The target is FliS, a flagellar secretion chaperone from Gammaproteobacteria. The site is a largely helical surface, with hydrophobic patches bordered by polar and charged side chains, and the binder is a 64-residue miniprotein with three helices.

Target sequence: MSNSSLQQYRNVQAQSALEGASPHKLISMLLEGLLGNLAAAKGGVERNESSLKGEKLGRAIAIIDNLRASLDLDQGGEVAVNLRDLYDYMEPRLLKANMDNDVAIIDEVVALVRGIKEAWDAIPPDQQAPLEETGTASPGEAF

Starting binder sequence: SDERLLKAYRFVNGEEDSAAAEEGVNDVWKGMIPELARLKRRDPEVVEYNARVVRDARRRVPGR

Co-folded model of the target and the binder:
Amino acid sequence: MSNSSLQQYRNVQAQSALEGASPHKLISMLLEGLLGNLAAAKGGVERNESSLKGEKLGRAIAIIDNLRASLDLDQGGEVAVNLRDLYDYMEPRLLKANMDNDVAIIDEVVALVRGIKEAWDAIPPDQQAPLEETGTASPGEAF
Amino acid sequence: SDERLLKAYRFVNGEEDSAAAEEGVNDVWKGMIPELARLKRRDPEVVEYNARVVRDARRRVPGR
């Protein structure tokens, strides 16, 4: 009953967040989702909630696996190779964190992902939208 | 709006577990490298900053 109402509410929020989102914004949102799963898993370990922890770590691993599978190593060169190596490192670490209930490993992976997201989000807003007339993206620069 | 994108968003937020959601996640991630390539012509410094952050992170982990 309440599950159905929460689902409707979440669907409206999701659709609103996605409206008109640029490719850059979509990537930022998925990185934030990955961080959210890792944070929830850490909370699950700390509160001794094994089912929640396992669910959230499993989802984080699936997100990272999709990241690795989607890399274009030919186009991306050194950046893509380094990202692949980072993802190849993170997945076994998260499996170990799940087995050992080791929050320090979760924190380690969070730090790596946060660094990637912060660099991605540092892209100026005028570089995230197509140019219309000049070297600026959108005149508003509203995010 | 793209229904696959909605499922991908719900998947990363813990509300969806379908194969279509994972395909949507993959579709979004496929844009990361092309977006950096697009920006390289206009702002090579931001692309280099991203590359440096990734390189430094990679150097901190074992396996290379």

Binder helix 1 lies against target Ala14, Leu18, Arg59 and Ile63. Helix 2 crosses target Ile27, Leu30, Asn66 and Trp120, while helix 3 and the tail reach from target Ile123 to Leu86 and Tyr89.

Every structure and effect described here is a prediction, and none rests on a binding measurement. Each mutant alters the binder and is compared with the incumbent, the best design so far, which at first is the starting sequence.

Q: What does Glu16Trp do in the loop after helix 1?

A: The mutant ranks far lower. Glu16 makes a backbone hydrogen bond to target Arg59, whereas the tryptophan version cannot be placed reliably on the target. An acidic loop may suit the neighborhood of that arginine better than one carrying a bulky aromatic ring.

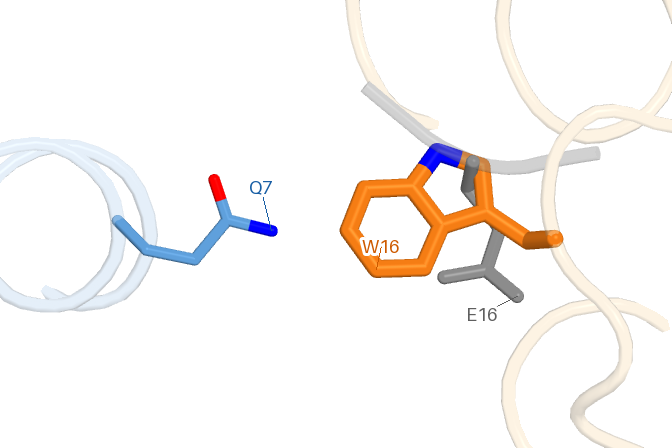
Glu16Trp laid onto the incumbent's pose, with the old side chain in gray, the new one in orange and target Gln7 in blue. Each close-up shows one of several predicted models, with close polar atoms joined by dashes; a bond that most other predictions lack is treated as absent in the text.

Q: How does Val61Phe, in the binder's tail, fare?

A: The predicted effect is strongly negative. Val61 nestles against target Leu86, Tyr89 and Leu112, and with phenylalanine the model finds no dependable arrangement of the complex. Both residues are hydrophobic, so the ring is probably too large or the wrong shape for this patch.

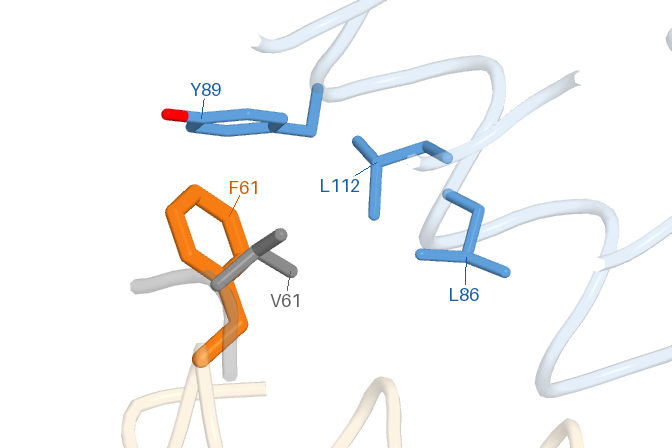
Val61Phe superimposed on the incumbent's pose, with target Leu86, Tyr89 and Leu112.

Q: Phe11Ser puts a small polar residue in helix 1. What follows?

A: The design drops far below the incumbent. Phe11 rests against target Arg59 and Ile63 and makes a backbone hydrogen bond to the arginine. The mutant's placement is uncertain. Serine could in principle keep a backbone bond, which points to the missing ring as the likely cause.

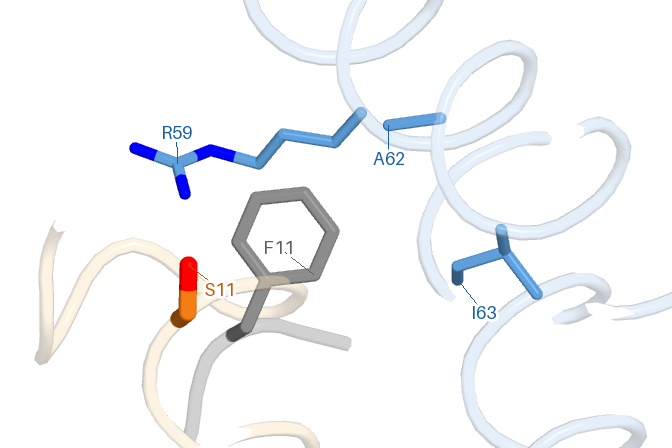
Phe11Ser beside target Arg59, Ala62 and Ile63.

Q: What comes of Gly14Phe, in the first loop?

A: It ranks much lower. Gly14 only grazes target Lys56 and Arg59, and the mutant has no well-defined position on the target. Glycine may permit a turn that phenylalanine strains, or the ring may simply lack room.

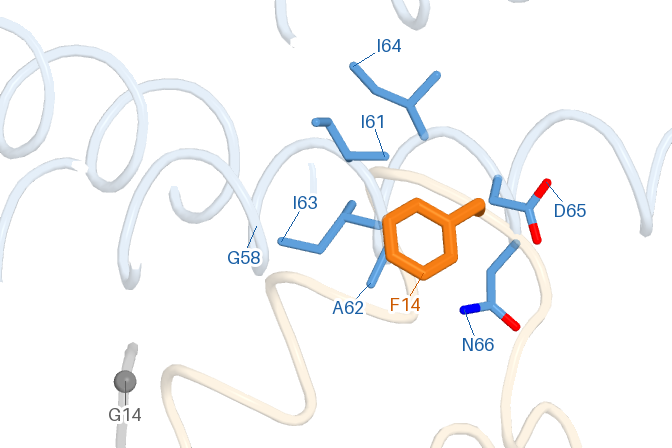
Gly14Phe laid onto the incumbent's pose, near target Gly58 and the stretch from Ile61 to Asn66.

Q: Where does Asp43Ser, in the loop between helices 2 and 3, rank?

A: It ranks higher and becomes the incumbent. Asp43 hardly reaches target Pro124, while serine forms a hydrogen bond with target Gln127. Elsewhere, binder Asn26 gains a hydrogen bond to target Asn66 and contact with Ser70, although binder Ile33 and Val46 lose target Leu71 and Pro124, respectively. The new polar contacts plausibly outweigh those losses.

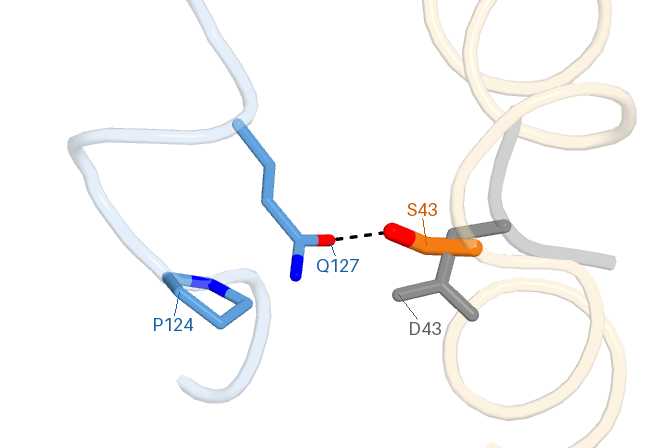
Asp43Ser with target Pro124 and Gln127.

Q: With Ser43 in place, what is the effect of Ala51Leu in helix 3?

A: The predicted effect is large and negative. Ala51 makes only glancing contact with target Val79, and leucine leaves the complex without a trustworthy model. A lightly touching alanine need not have free space beside it, and crowding is one possible explanation.

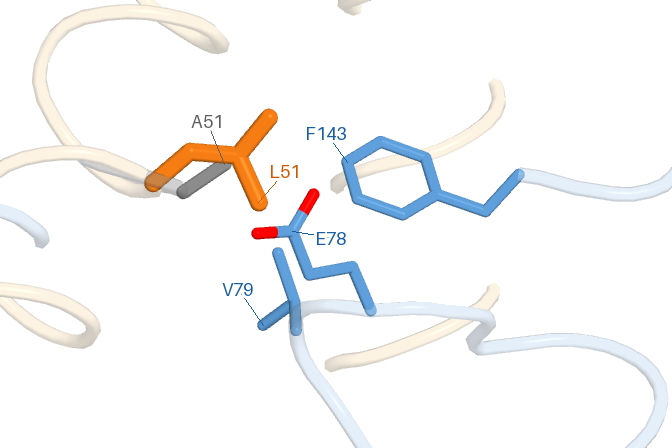
Ala51Leu with target Glu78, Val79 and Phe143.

Q: Met32Ile exchanges one hydrophobic residue for another in helix 2. How do they compare?

A: Isoleucine ranks far lower. Met32 reaches target Ile27, Leu83 and Trp120, but its replacement merely brushes Ile27. Binder Arg38 also loses its hydrogen bond to the backbone of target Gln127. This patch seems to need methionine's long, flexible chain, which a shorter, branched one cannot imitate.

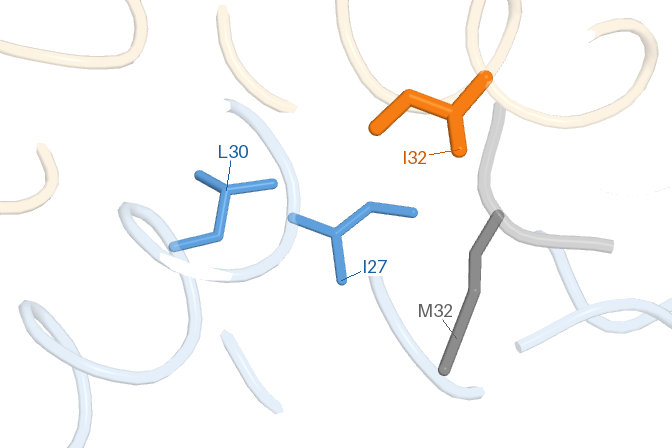
Met32Ile near target Ile27 and Leu30, with the old binder laid onto the new pose.

Q: What about Leu39Phe, near the end of helix 2?

A: The ranking is essentially unchanged, so leucine stays. Phenylalanine keeps the contacts with target Ile123 and Gln127 and adds His24 and Gln128. Further along the interface, binder Trp29 gains contacts with target Ile63 and Asn66, while binder Asn26 loses its bond to that asparagine. Gains and losses may cancel.

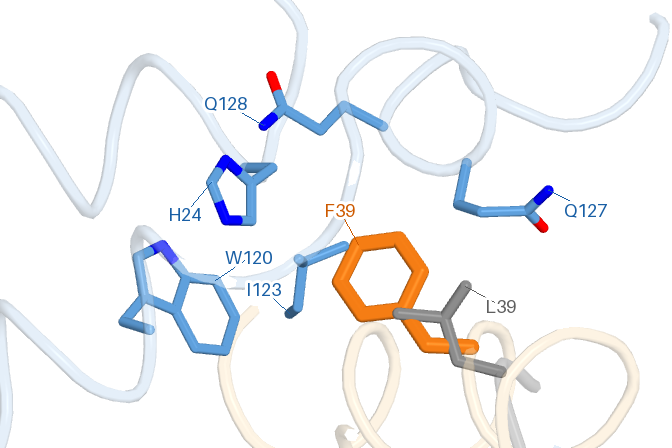
Leu39Phe among target His24, Trp120, Ile123, Gln127 and Gln128.

Q: How does the design respond to Arg58Ala in helix 3?

A: It falls a long way in rank. Arg58 forms a salt bridge with target Asp85 and lies along Asn82 and Leu86. Alanine offers neither the charge nor the reach, which may be why no convincing complex emerges.

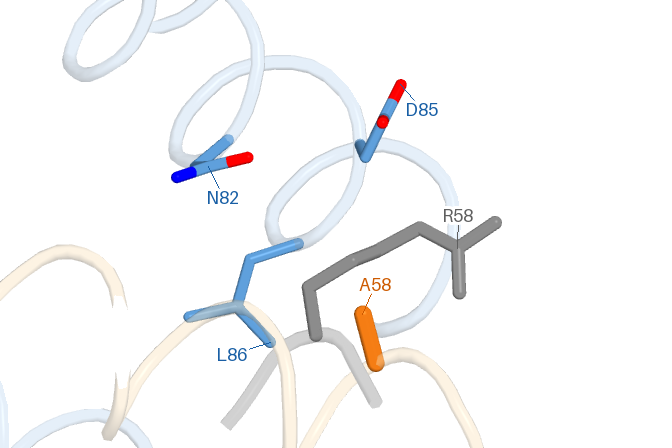
Arg58Ala facing target Asn82, Asp85 and Leu86.

Q: What does Pro62Leu change in the tail?

A: The predicted effect is neutral, and proline is retained. Pro62 sits against target Tyr89, whereas leucine only skims Tyr89 and Asp85. Binder Arg58 picks up a hydrogen bond to target Asn82 as binder Val61 loses target Leu86, apparently an even trade.

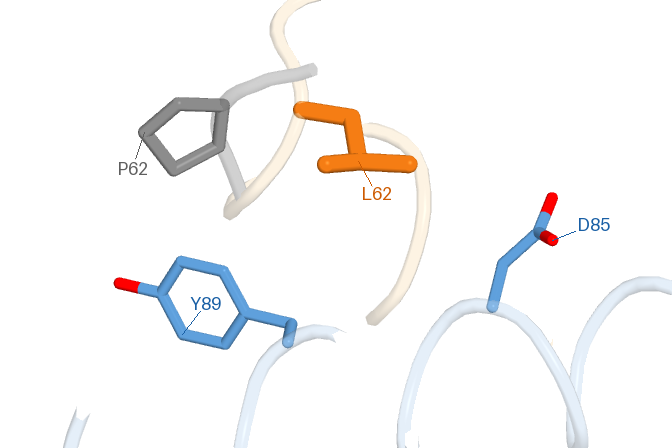
Pro62Leu next to target Asp85 and Tyr89.

Q: Phe11Gly removes a side chain from helix 1. What is the result?

A: This mutant ranks far lower. In the incumbent, Phe11 covers target Ile63 and keeps its backbone bond to Arg59; with glycine, the binder's position is unresolved. Glycine can destabilize a helix, but serine also fared badly here, so loss of the large hydrophobic group is the simpler inference.

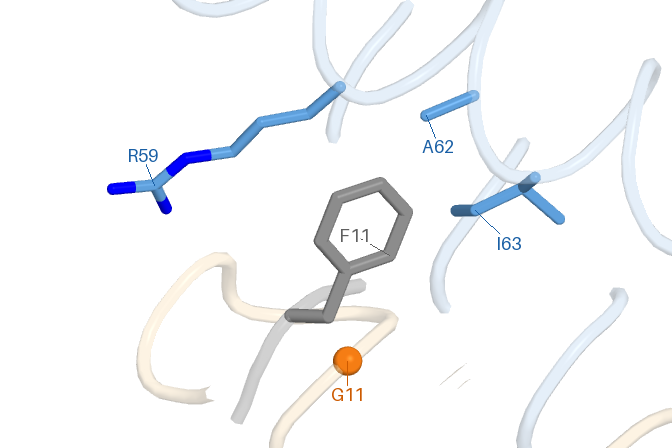
Phe11Gly with target Arg59, Ala62 and Ile63.

Q: How does Arg58Asn, a neutral polar replacement in helix 3, compare with the incumbent?

A: It ranks lower. Asparagine still touches target Asn82 and Leu86 and hydrogen bonds to their backbone, but the salt bridge to target Asp85 is gone. The retained contacts may explain why it costs less than alanine, while both results suggest that the charge pair matters.

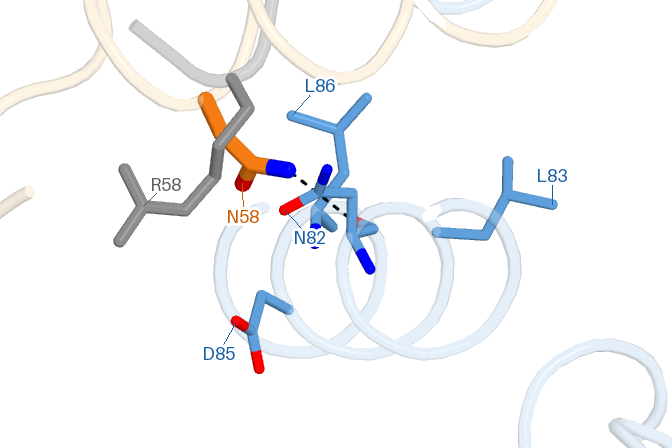
Arg58Asn alongside target Asn82, Leu83, Asp85 and Leu86.

Q: What happens with Val61Asn in the tail?

A: A sharply negative effect is predicted, and the mutant cannot be positioned with confidence. Asparagine is close to valine in size, but its amide is a poor partner for target Leu86, Tyr89 and Leu112. Together with the phenylalanine result, this suggests that the position needs to be both compact and nonpolar.

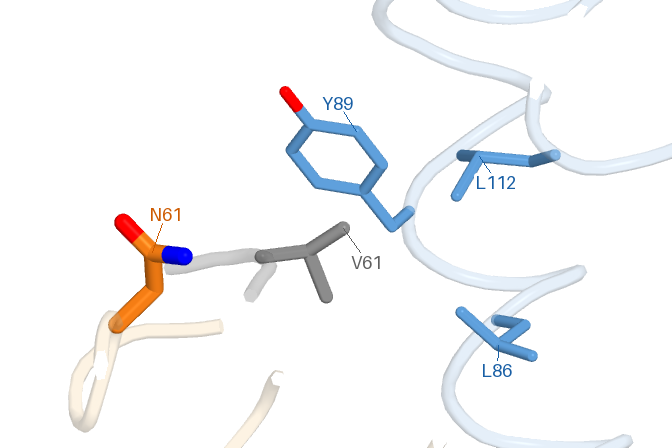
Val61Asn overlaid on the incumbent's pose, with target Leu86, Tyr89 and Leu112.

Q: Where does Tyr9Glu, in helix 1, leave the design?

A: Far lower in the ranking. Tyr9 lies across target Ala14, Leu18 and Met29, and the glutamate version yields no reliable binding geometry. Replacing a broad ring with a charge on this nonpolar surface probably sacrifices packing and adds a cost for shedding water.

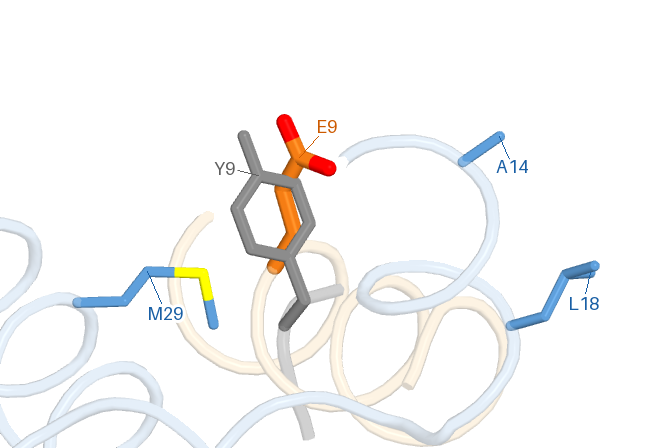
Tyr9Glu against target Ala14, Leu18 and Met29.

Q: What is predicted for Leu5Asp, earlier in the same helix?

A: The effect is strongly negative. Aspartate still touches target Leu26, as leucine does, but a carboxylate is chemically ill matched to that neighbor. Binder Leu6 also loses target Ala14, and binder Glu22 and Asn26 lose hydrogen bonds to target Asn66, so the disturbance appears to spread.

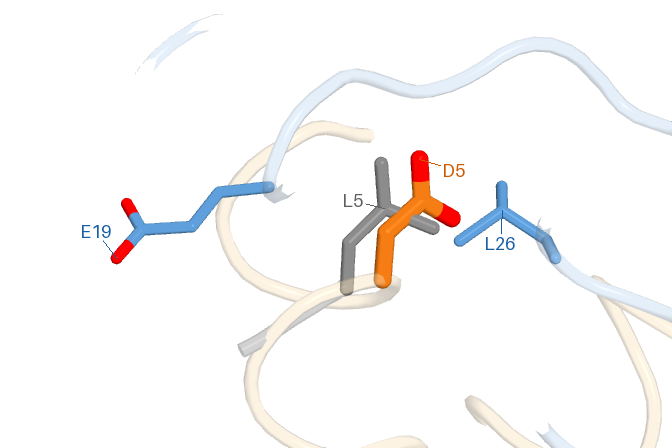
Leu5Asp near target Glu19 and Leu26.

Q: Asn26Arg introduces a long, charged side chain in helix 2. How does it do?

A: The predicted effect is positive, and Arg26 joins Ser43 in the incumbent. Like asparagine, arginine hydrogen bonds to target Asn66 and lies against Asn66 and Ser70. Binder Glu22 gains packing with target Asn66, but contacts this similar do not clearly explain the improvement.

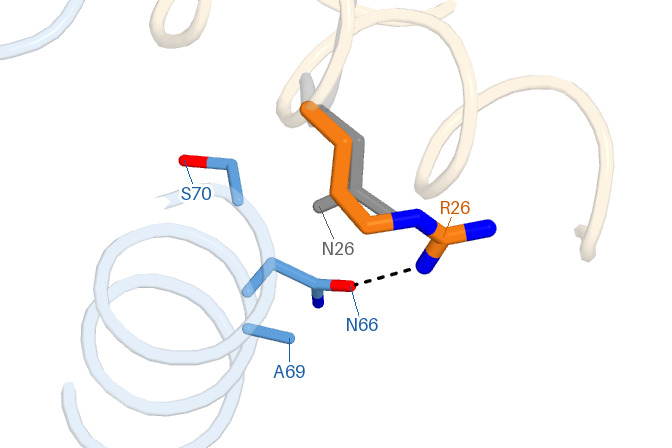
Asn26Arg with target Asn66, Ala69 and Ser70.

Q: What does Trp29Ala do in the middle of helix 2?

A: The mutant ranks higher and is carried forward. Trp29 contacts target Ile27, Leu30, Leu31, Leu67, Ser70 and Tyr89 and hydrogen bonds to the Leu67 backbone; alanine touches only Leu67. Helix 1 adjusts too: binder Leu5, Tyr9 and Phe11 gain target Leu18, Phe143 and Arg59, respectively, while Tyr9 loses target Met29. Despite its many contacts, tryptophan may have kept the rest of the binder from settling.

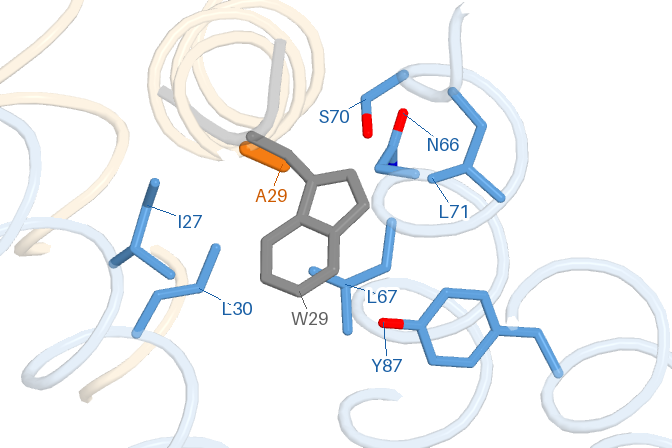
Trp29Ala among target Ile27, Leu30, Asn66, Leu67, Ser70, Leu71 and Tyr87.

Q: How does Arg64Gly, at the binder's C-terminus, rank?

A: About level with the incumbent, which keeps its arginine. Arg64 forms a salt bridge with target Asp85 but also sits near the like charge of target Arg84. Glycine makes no lasting contact, so an attraction and a repulsion may disappear together.

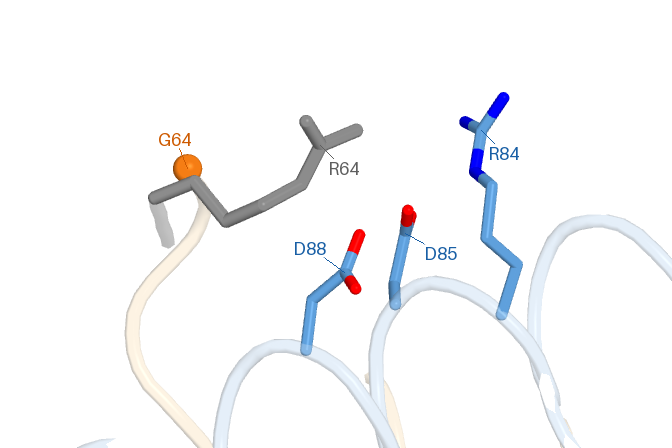
Arg64Gly near target Arg84, Asp85 and Asp88.

Q: What is the outcome of Val46Leu, early in helix 3?

A: There is no appreciable change in rank, and valine remains. Either side chain rests on target Ile123 and Pro124, and an added contact between binder Ala51 and target Val79 brings no evident benefit. The position seems to accept both aliphatic shapes.

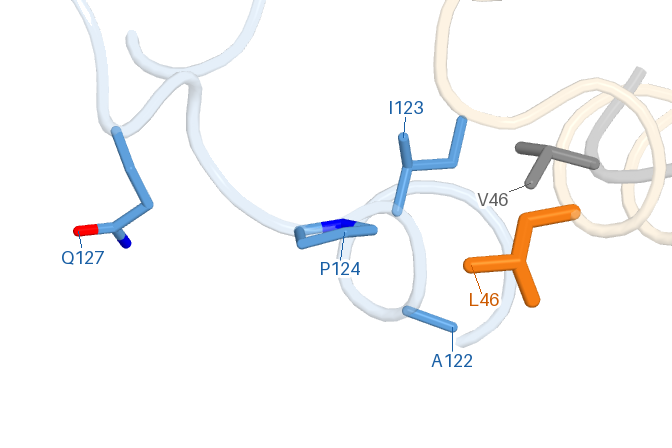
Val46Leu with target Ala122, Ile123, Pro124 and Gln127.

The best design of the series is Asn26Arg/Trp29Ala/Asp43Ser. It ranks far higher than the start, and its interface is predicted with confidence.

Final binder sequence: SDERLLKAYRFVNGEEDSAAAEEGVRDVAKGMIPELARLKRRSPEVVEYNARVVRDARRRVPGR

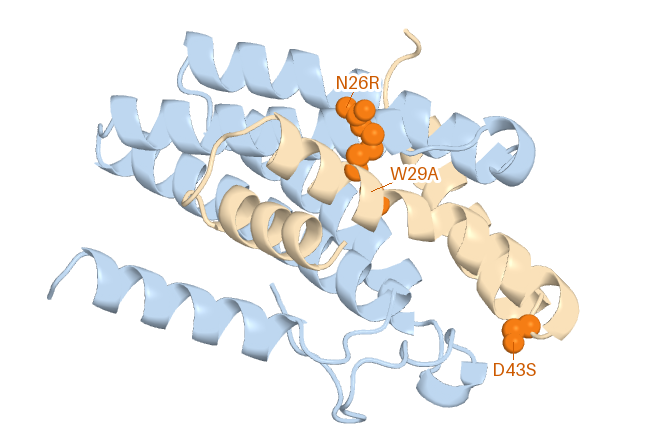
The final complex, with the target in pale blue, the binder in pale orange and the side chains of Asn26Arg/Trp29Ala/Asp43Ser as orange spheres.

Against FliS, the predictions favor hydrophobic side chains matched in size to each patch. In binder helix 1, these are Leu5 by target Leu26, aromatic Tyr9 over target Ala14 and Leu18, and Phe11 on target Ile63. Helix 2 does best with a long, flexible Met32 reaching target Ile27 and Trp120, and with alanine in place of tryptophan at position 29. The tail calls for compact, nonpolar Val61 against target Leu86, Tyr89 and Leu112.

Around these patches, the favored polar pairings are binder Arg58 with target Asp85, binder Arg26 with target Asn66, and binder Ser43 with target Gln127. Binder positions 39, 46, 62 and 64 tolerate the replacements tried. The predictions argue against bulky hydrophobic residues at binder positions 14, 16 and 51, acids at 5 and 9, shorter side chains at 11, 32 and 58, and either a large ring or a polar amide at 61.